# Nanobody design against the HigB-2 toxin

An arginine projecting from a helix of the bacterial toxin HigB-2 marked this site, and the starting nanobody surrounded it with aromatic, polar and acidic side chains.

Target sequence: MVIVETSVFTRLVCQLMEDEQYRKLQLVLIDNPKAGAVIPGSGGLRKVRWNLAGQGKRGGLRVIYYWTGALNEIYMLYVYSKNVRSDLSREQLRQLKQVVMKWEQ

Starting nanobody: QVQLQESGGGLVQAGGSLRLSCAASGSISSGYVMGWYRQAPGKQRELVAVIWGDNPQYADSVKGRFTISRDNAKNTVYLQMDSLRPEDTAVYYCNAESLGGSGDDYWGQGTQVTVSS

Computed backbone of the complex, before any changes:
């Protein structure tokens, strides 16, 4: 399983969770790439909720990713905290899907 | 191409406020994550805040004190900094990064913020 990160994701994940917590998230997705539900109408993008229990950085996180299936690649696209409206707009989801399509070329 | 120009930096007393502006020349589409970063002497550049659409996010050290916003009509991103502390002293840089491209990012020249005790 190969994990590929957008540069935006890399910068944000370093700010929003400790390295050990991110490693645990990676292991969860490697073991079960379907852990996040498919976002309806997104072309296969998935959202997983990640709670940092026992940490000072509370509020829960949302991770948007794409799993390629048989190609065994996970694209980590965006991460955000729950402190604002948690739903990405239809246009934002389309933009993330375009990132995936460009990378699959 | 996008060019970014910061303004609004300066010297301010602890507890005071400043508002930074980042004017973009060129089209900033909704596909850009806009952000503010800062670098104190001898330290690495660190994230302060980002905004994508209506989704702002903040470093823990500035939550509740700083507010990022954007005005699409003026092609400008703002950082409102309240309750400033001496540890906020740094050069503040504006950034625009395309979600679709590794290596497609743009940086301003920076504006100095100095918070006296």
């Amino acid at each position: 399983m190969v994990i590929v990160e957008t540069s935006v994701f890399t910068r944000l994940v370093c700010q929003l969770m400790e390295d050990e917590q991110y490693r645990k998230l990676q292991l969860v997705l490697i073991d079960n790439p379907k852990a996040g539900a498919v976002i309806p109408g997104s072309g296969g993008l998935r959202k997983v909720r990640w709670n940092l229990a026992g940490q000072g950085k509370r509020g829960g996180l949302r991770v948007i990713y794409y799993w390629t299936g048989a190609l065994n690649e996970i694209y980590m696209l965006y991460v955000y905290s729950k402190n604002v409206r948690s739903d990405l707009s239809r246009e934002q989801l389309r933009q993330l899907k375009q990132v995936v399509m460009k990378w699959e070329q | 191409q996008v060019q970014l120009q910061e303004s609004g930096g300066g010297l301010v007393q602890a507890g005071g406020s400043l508002r930074l502006s980042c004017a973009a020349s060129g089209s900033i589409s909704s596909g850009y994550v806009m952000g503010w970063y800062r670098q104190a002497p001898g330290k690495q550049r660190e994230l302060v805040a980002v905004i994508w659409g209506d989704n702002p996010q903040y470093a823990d050290s500035v939550k509740g004190r700083f507010t990022i916003s954007r005005d699409n009509a003026k092609n400008t991103v703002y950082l409102q900094m309240d309750s400033l502390r001496p540890e906020d002293t740094a050069v503040y840089y504006c950034n625009a990064e395309s979600l679709g491209g590794s290596g497609d990012d743009y940086w301003g020249q920076g504006t100095q913020v100095t918070v006296s005790s």

All structures and effects on binding described here were computed, not measured in a laboratory. Numbering runs sequentially along each chain and follows no antibody scheme.

That arginine, target R11, met binder Y37, N95, E97 and D105. In the binder's CDR2, W52 lay against target Y78, L88, Q92 and L96. Each trial modified the best design so far, called the parent sequence.

## 1. Position 30

On this prediction, S to N at position 30 made binding no different. In CDR1, serine had hydrogen-bonded to target Q95, and asparagine kept a link to it through the backbone. The substitution was not retained.

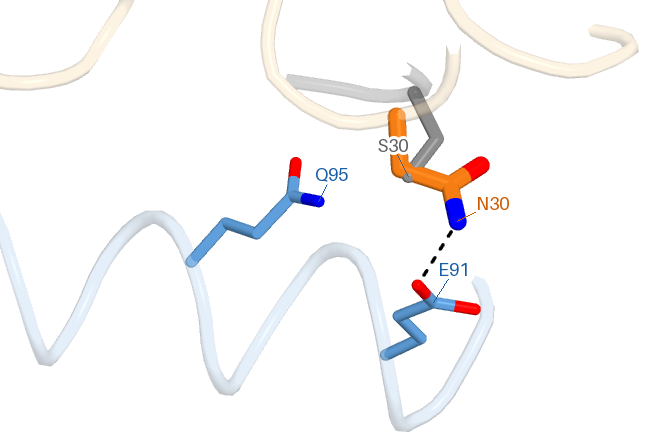
S to N at position 30 beside target E91 and Q95, with the old side chain gray, the new one orange and target residues blue. Only one of the repeated predictions is pictured each time, with dashes for its possible hydrogen bonds; the text follows the consensus of the predictions, so the two can differ.

## 2. Positions 30 and 100

Relative to the parent sequence, S to K at position 30 with G to P at position 100 weakened the predicted association. Lysine lost the hydrogen bond to target Q95, proline only grazed target V99, and binder E97 stopped packing against target S7 and V8, although CDR2 gained contacts. Proline may have constrained CDR3, but neither substitution was tested alone. Both were dropped.

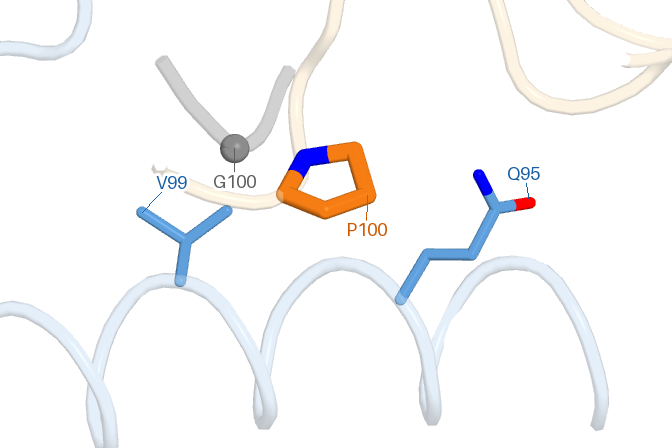
G to P at position 100, with target Q95 and V99.

## 3. Positions 54 and 105

D to L at position 54 with D to N at position 105 left an equally good predicted binder. Position 54 had no stable target contact either way, while asparagine at 105 gave up the salt bridge to target R11. That bridge may have been dispensable while binder E97 also paired with the arginine. The parent sequence stood.

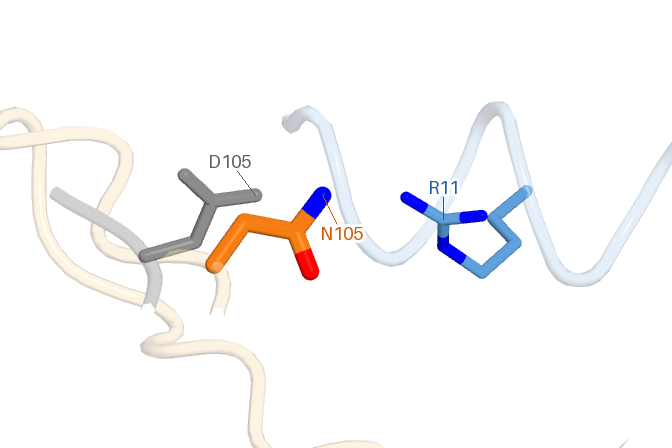
D to N at position 105, with target R11.

## 4. Position 55

N to L at position 55 was predicted to make binding stronger. The CDR2 asparagine had only brushed target Y78, Y80 and R85, whereas leucine settled against Y80, V84 and R85. A nonpolar side chain probably suited the ring, the valine and the arginine's hydrocarbon stem. Binder L99 also shifted from target V8 to Y78, which lost its hydrogen bond with binder Q57. The leucine was carried forward.

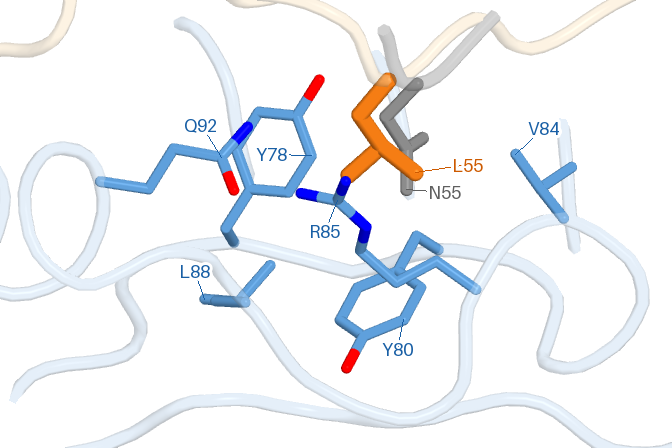
N to L at position 55, with target residues including Y80, V84 and R85.

## 5. Position 56

Compared with the new parent sequence, P to S at position 56 did not appreciably alter the modelled association. Serine loosened proline's contact with target V84, and binder Q57 traded a hydrogen bond to the backbone of target S81 for one to Y78. These shifts may have offset each other. Proline stayed.

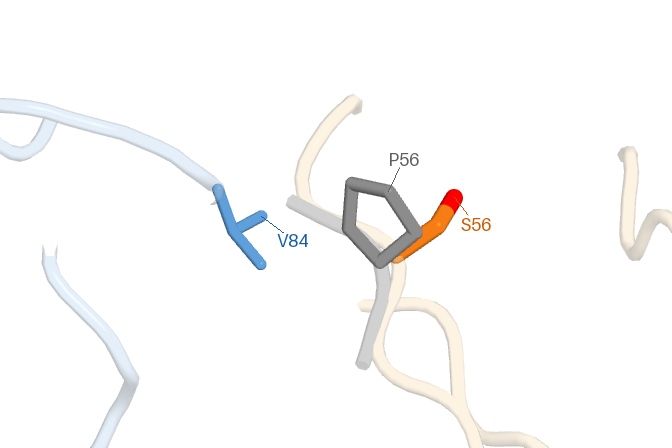
P to S at position 56, with target V84.

## 6. Position 33

V to F at position 33 left a weaker predicted binder. Valine had rested on target V8, and phenylalanine reached target L12 and Y78 as well. The added contacts did not explain the loss, though a bulky, rigid ring may have fitted with some strain. The substitution was discarded.

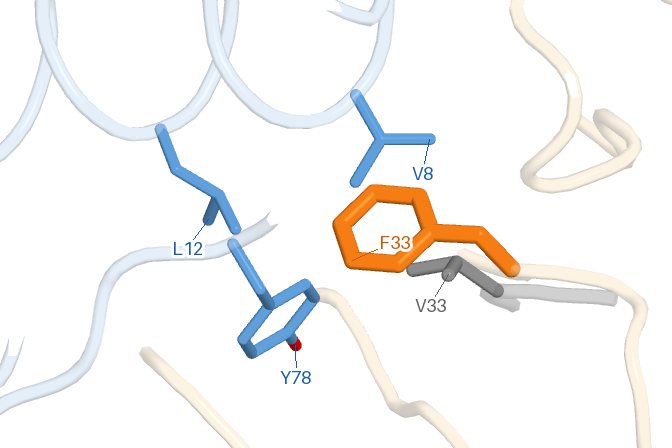
V to F at position 33, with target V8, L12 and Y78.

## 7. Position 97

On this prediction, E to L at position 97 made binding stronger. The CDR3 glutamate had formed a salt bridge with target R11 and a hydrogen bond with target S7. Leucine surrendered both but packed against S7, V8 and R11, and binder L99 regained target V8. Nonpolar packing may have been worth more than a partly buried charge, especially with binder D105 still pairing with the arginine. Leucine joined the parent sequence.

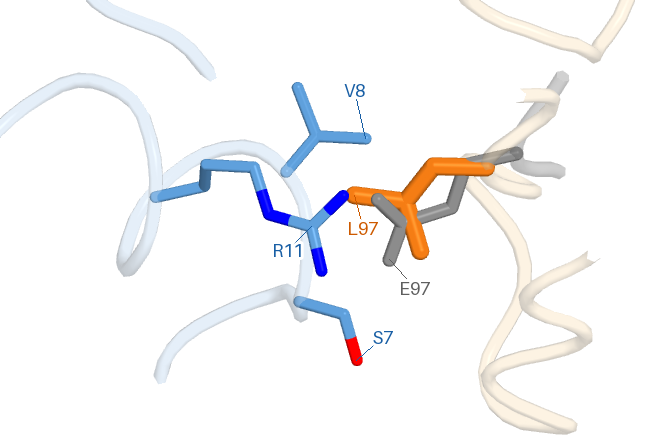
E to L at position 97, with target S7, V8 and R11.

## 8. Positions 55 and 97

Against the parent sequence, L to M at position 55 with L to E at position 97 weakened the computed association. Methionine spread beyond target Y80 and V84 to Y78, R85 and L88. Glutamate recovered its salt bridge, but binder N95 lost its hydrogen bond to target R11. Undoing the previous gain was a plausible cause, leaving methionine's own effect uncertain. Neither was kept.

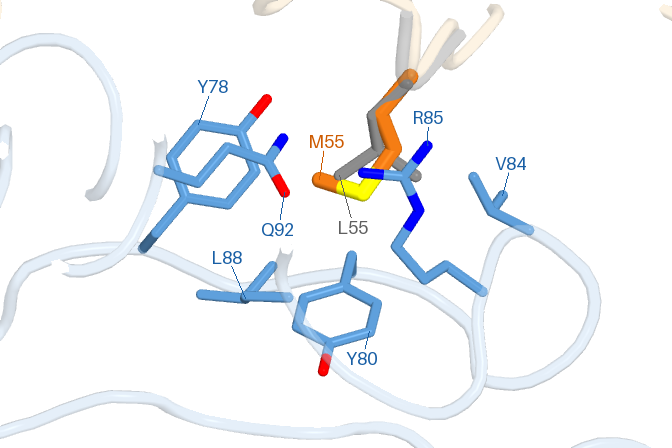
L to M at position 55, with target residues including Y78, Y80, V84, R85 and L88.

## 9. Position 50

V to E at position 50 produced a weaker predicted binder. Glutamate kept valine's contact with target L12 and added a hydrogen bond to target Y78, while binder S30 lost its backbone bond to target Q95. Stripping water from a charge beside a leucine probably cost more than the new bond returned. Valine remained.

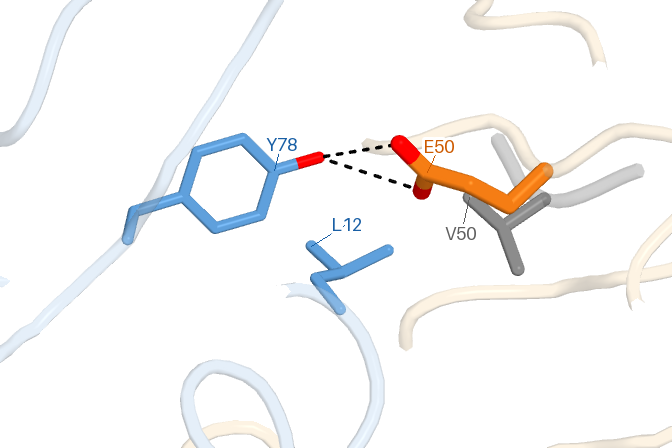
V to E at position 50, with target L12 and Y78.

## 10. Position 59

A to L at position 59 was predicted to make no real difference to binding. Alanine had made no lasting contact, and leucine only just reached target Q15, suggesting a position too peripheral for extra bulk to help. It was not adopted.

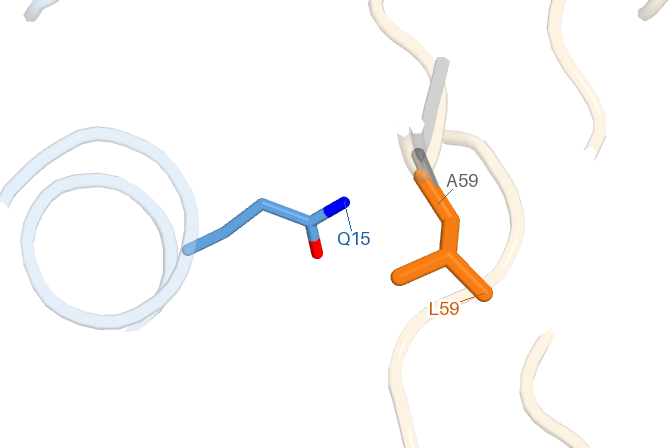
A to L at position 59, with target Q15.

## 11. Positions 33 and 55

Relative to the parent sequence, V to A at position 33 with L to R at position 55 greatly weakened the predicted association. Alanine nearly lost touch with target V8. Arginine kept target Y80 but left V84 for L88, hydrogen-bonding to the backbone of target S86 and D87. Both substitutions reduced hydrophobic character, and either could have driven the loss. Both were rejected.

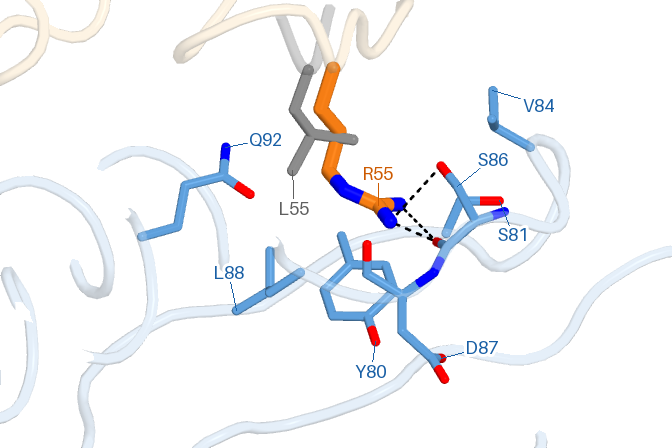
L to R at position 55, with target residues including Y80, V84, S86, D87 and L88.

## 12. Position 30

S to T at position 30 left an equally good binder in the prediction. Threonine held the backbone hydrogen bond to target Q95 but lost serine's side-chain bond, which therefore seemed to contribute little. Serine was retained.

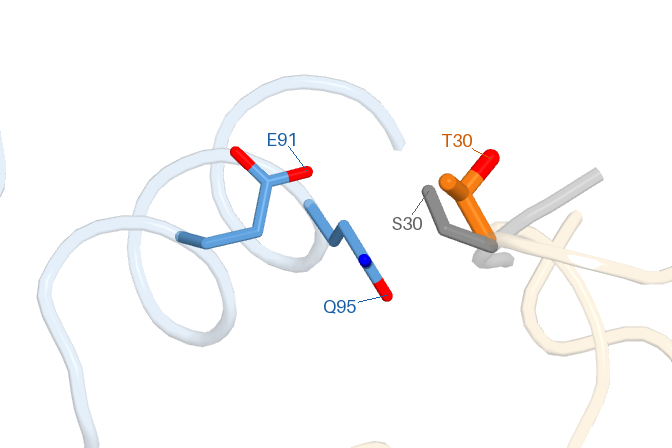
S to T at position 30, with target E91 and Q95.

## 13. Position 99

As modelled, L to H at position 99 made binding no different. Histidine preserved leucine's packing with target V8, Y78 and L96 and let go of Q95, against which binder W52 now packed. The ring apparently filled much the same space. The parent sequence was unchanged.

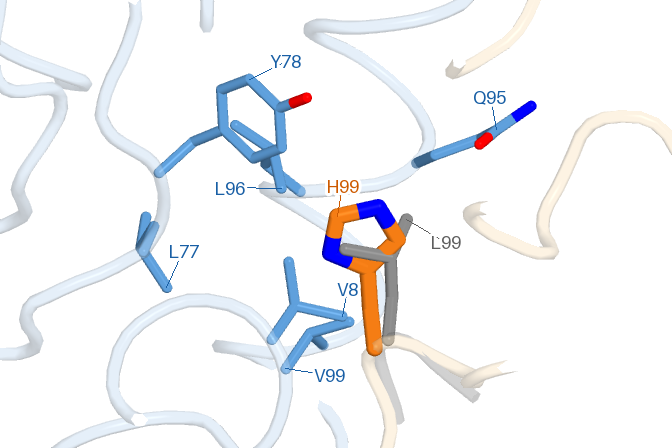
L to H at position 99, with target residues including V8, Y78, Q95 and L96.

## 14. Positions 54 and 100

Compared with the parent sequence, D to E at position 54 with G to K at position 100 did not shift the predicted association. Aspartate by now formed a salt bridge with target R85, which glutamate preserved while adding a backbone hydrogen bond. Lysine found no steady partner where glycine had skimmed target V99. Neither substitution went forward.

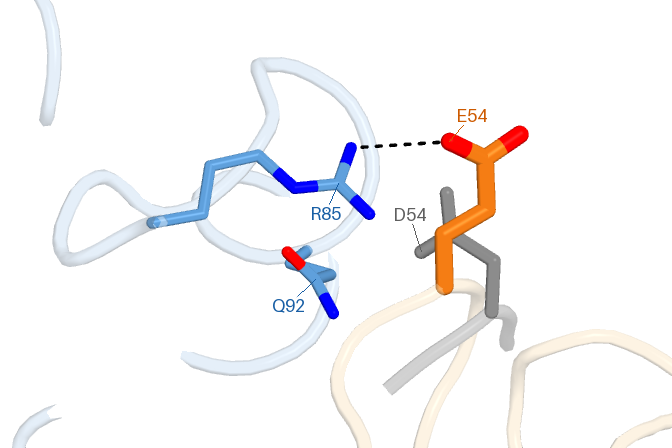
D to E at position 54, with target R85 and Q92.

## 15. Positions 52 and 55

W to L at position 52 with L to I at position 55 left a far weaker predicted binder. Leucine lost tryptophan's contact with target L96 and its hydrogen bonds to Q92 and Q95. Isoleucine kept target Y80 but moved from V84 to S86, D87 and L88, and binder S30 lost its bonds to target Q95. Removing the large indole was a likely cause, though the trial did not isolate it. The pair was discarded.

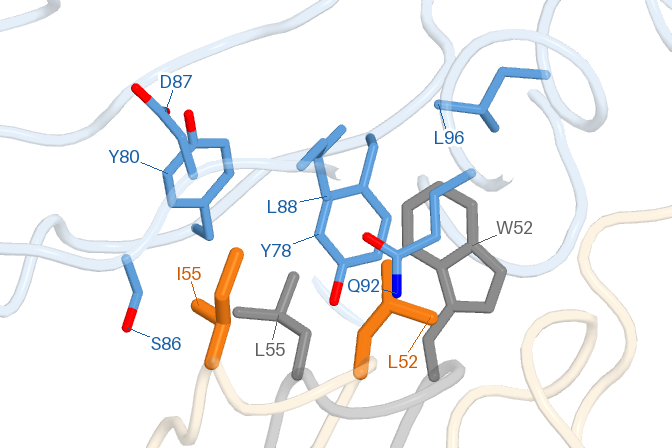
W to L at position 52 and L to I at position 55, with target residues including Y78, Y80, L88, Q92 and L96.

## 16. Positions 33 and 101

On this prediction, V to L at position 33 with G to V at position 101 made binding stronger. Leucine kept target V8 and reached L12, which binder V50 released. Glycine had scarcely touched target W103, whereas valine packed against it and target V4. The backbone of binder G100, V101 and G103 also gained hydrogen bonds to target S7, suggesting a better seated CDR3. Neither substitution could be credited alone, and both were kept.

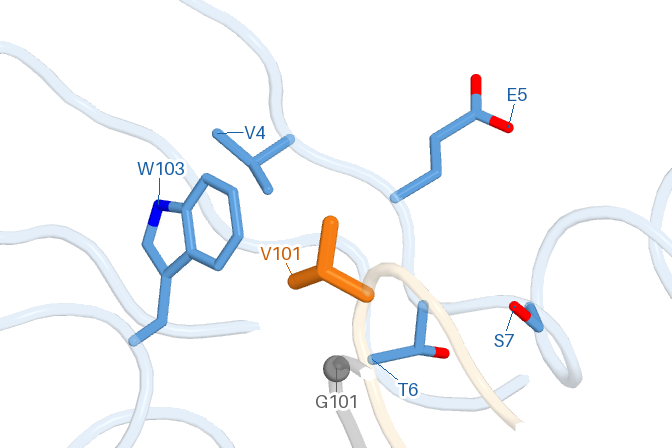
G to V at position 101, with target residues including V4, S7 and W103.

## The resulting design

The best design carried L33, L55, L97 and V101. It was predicted to bind far better than the starting nanobody, and its interface was modelled with confidence.

Final nanobody: QVQLQESGGGLVQAGGSLRLSCAASGSISSGYLMGWYRQAPGKQRELVAVIWGDLPQYADSVKGRFTISRDNAKNTVYLQMDSLRPEDTAVYYCNALSLGVSGDDYWGQGTQVTVSS

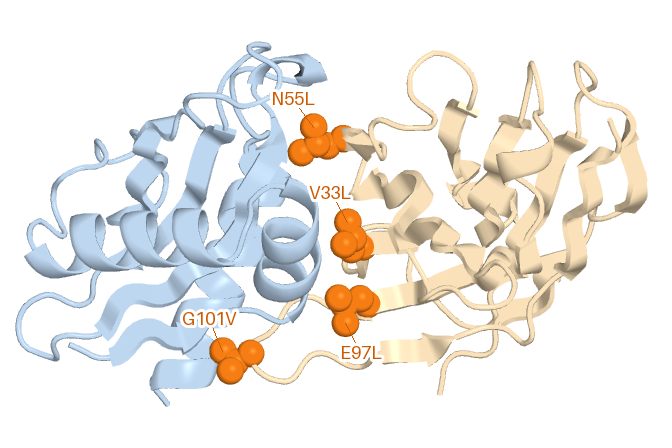
The final complex, with the target pale blue, the binder pale orange and side chains that differ from the start as orange spheres.

## What the predictions favored

The predictions favored aliphatic side chains of moderate size: leucine at binder position 55 against target Y80, V84 and R85, and leucine at 97 against target S7, V8 and R11. Leucine at 33 and valine at 101 were favored as a pair.

Binder W52 appeared to anchor the interface, while Q57 bonded to the target backbone and Y37, N95 and D105 supplied polar partners for target R11. Binder position 99 accepted leucine or histidine, and position 30 accepted serine, threonine or asparagine.

Phenylalanine at binder position 33 and glutamate at 50 were disfavored individually. So were combinations that shrank position 33 or 52 while replacing L55, restored E97 alongside M55, or paired K30 with P100. Extra contacts alone were a poor guide, since several designs gained them and were still predicted to bind more weakly.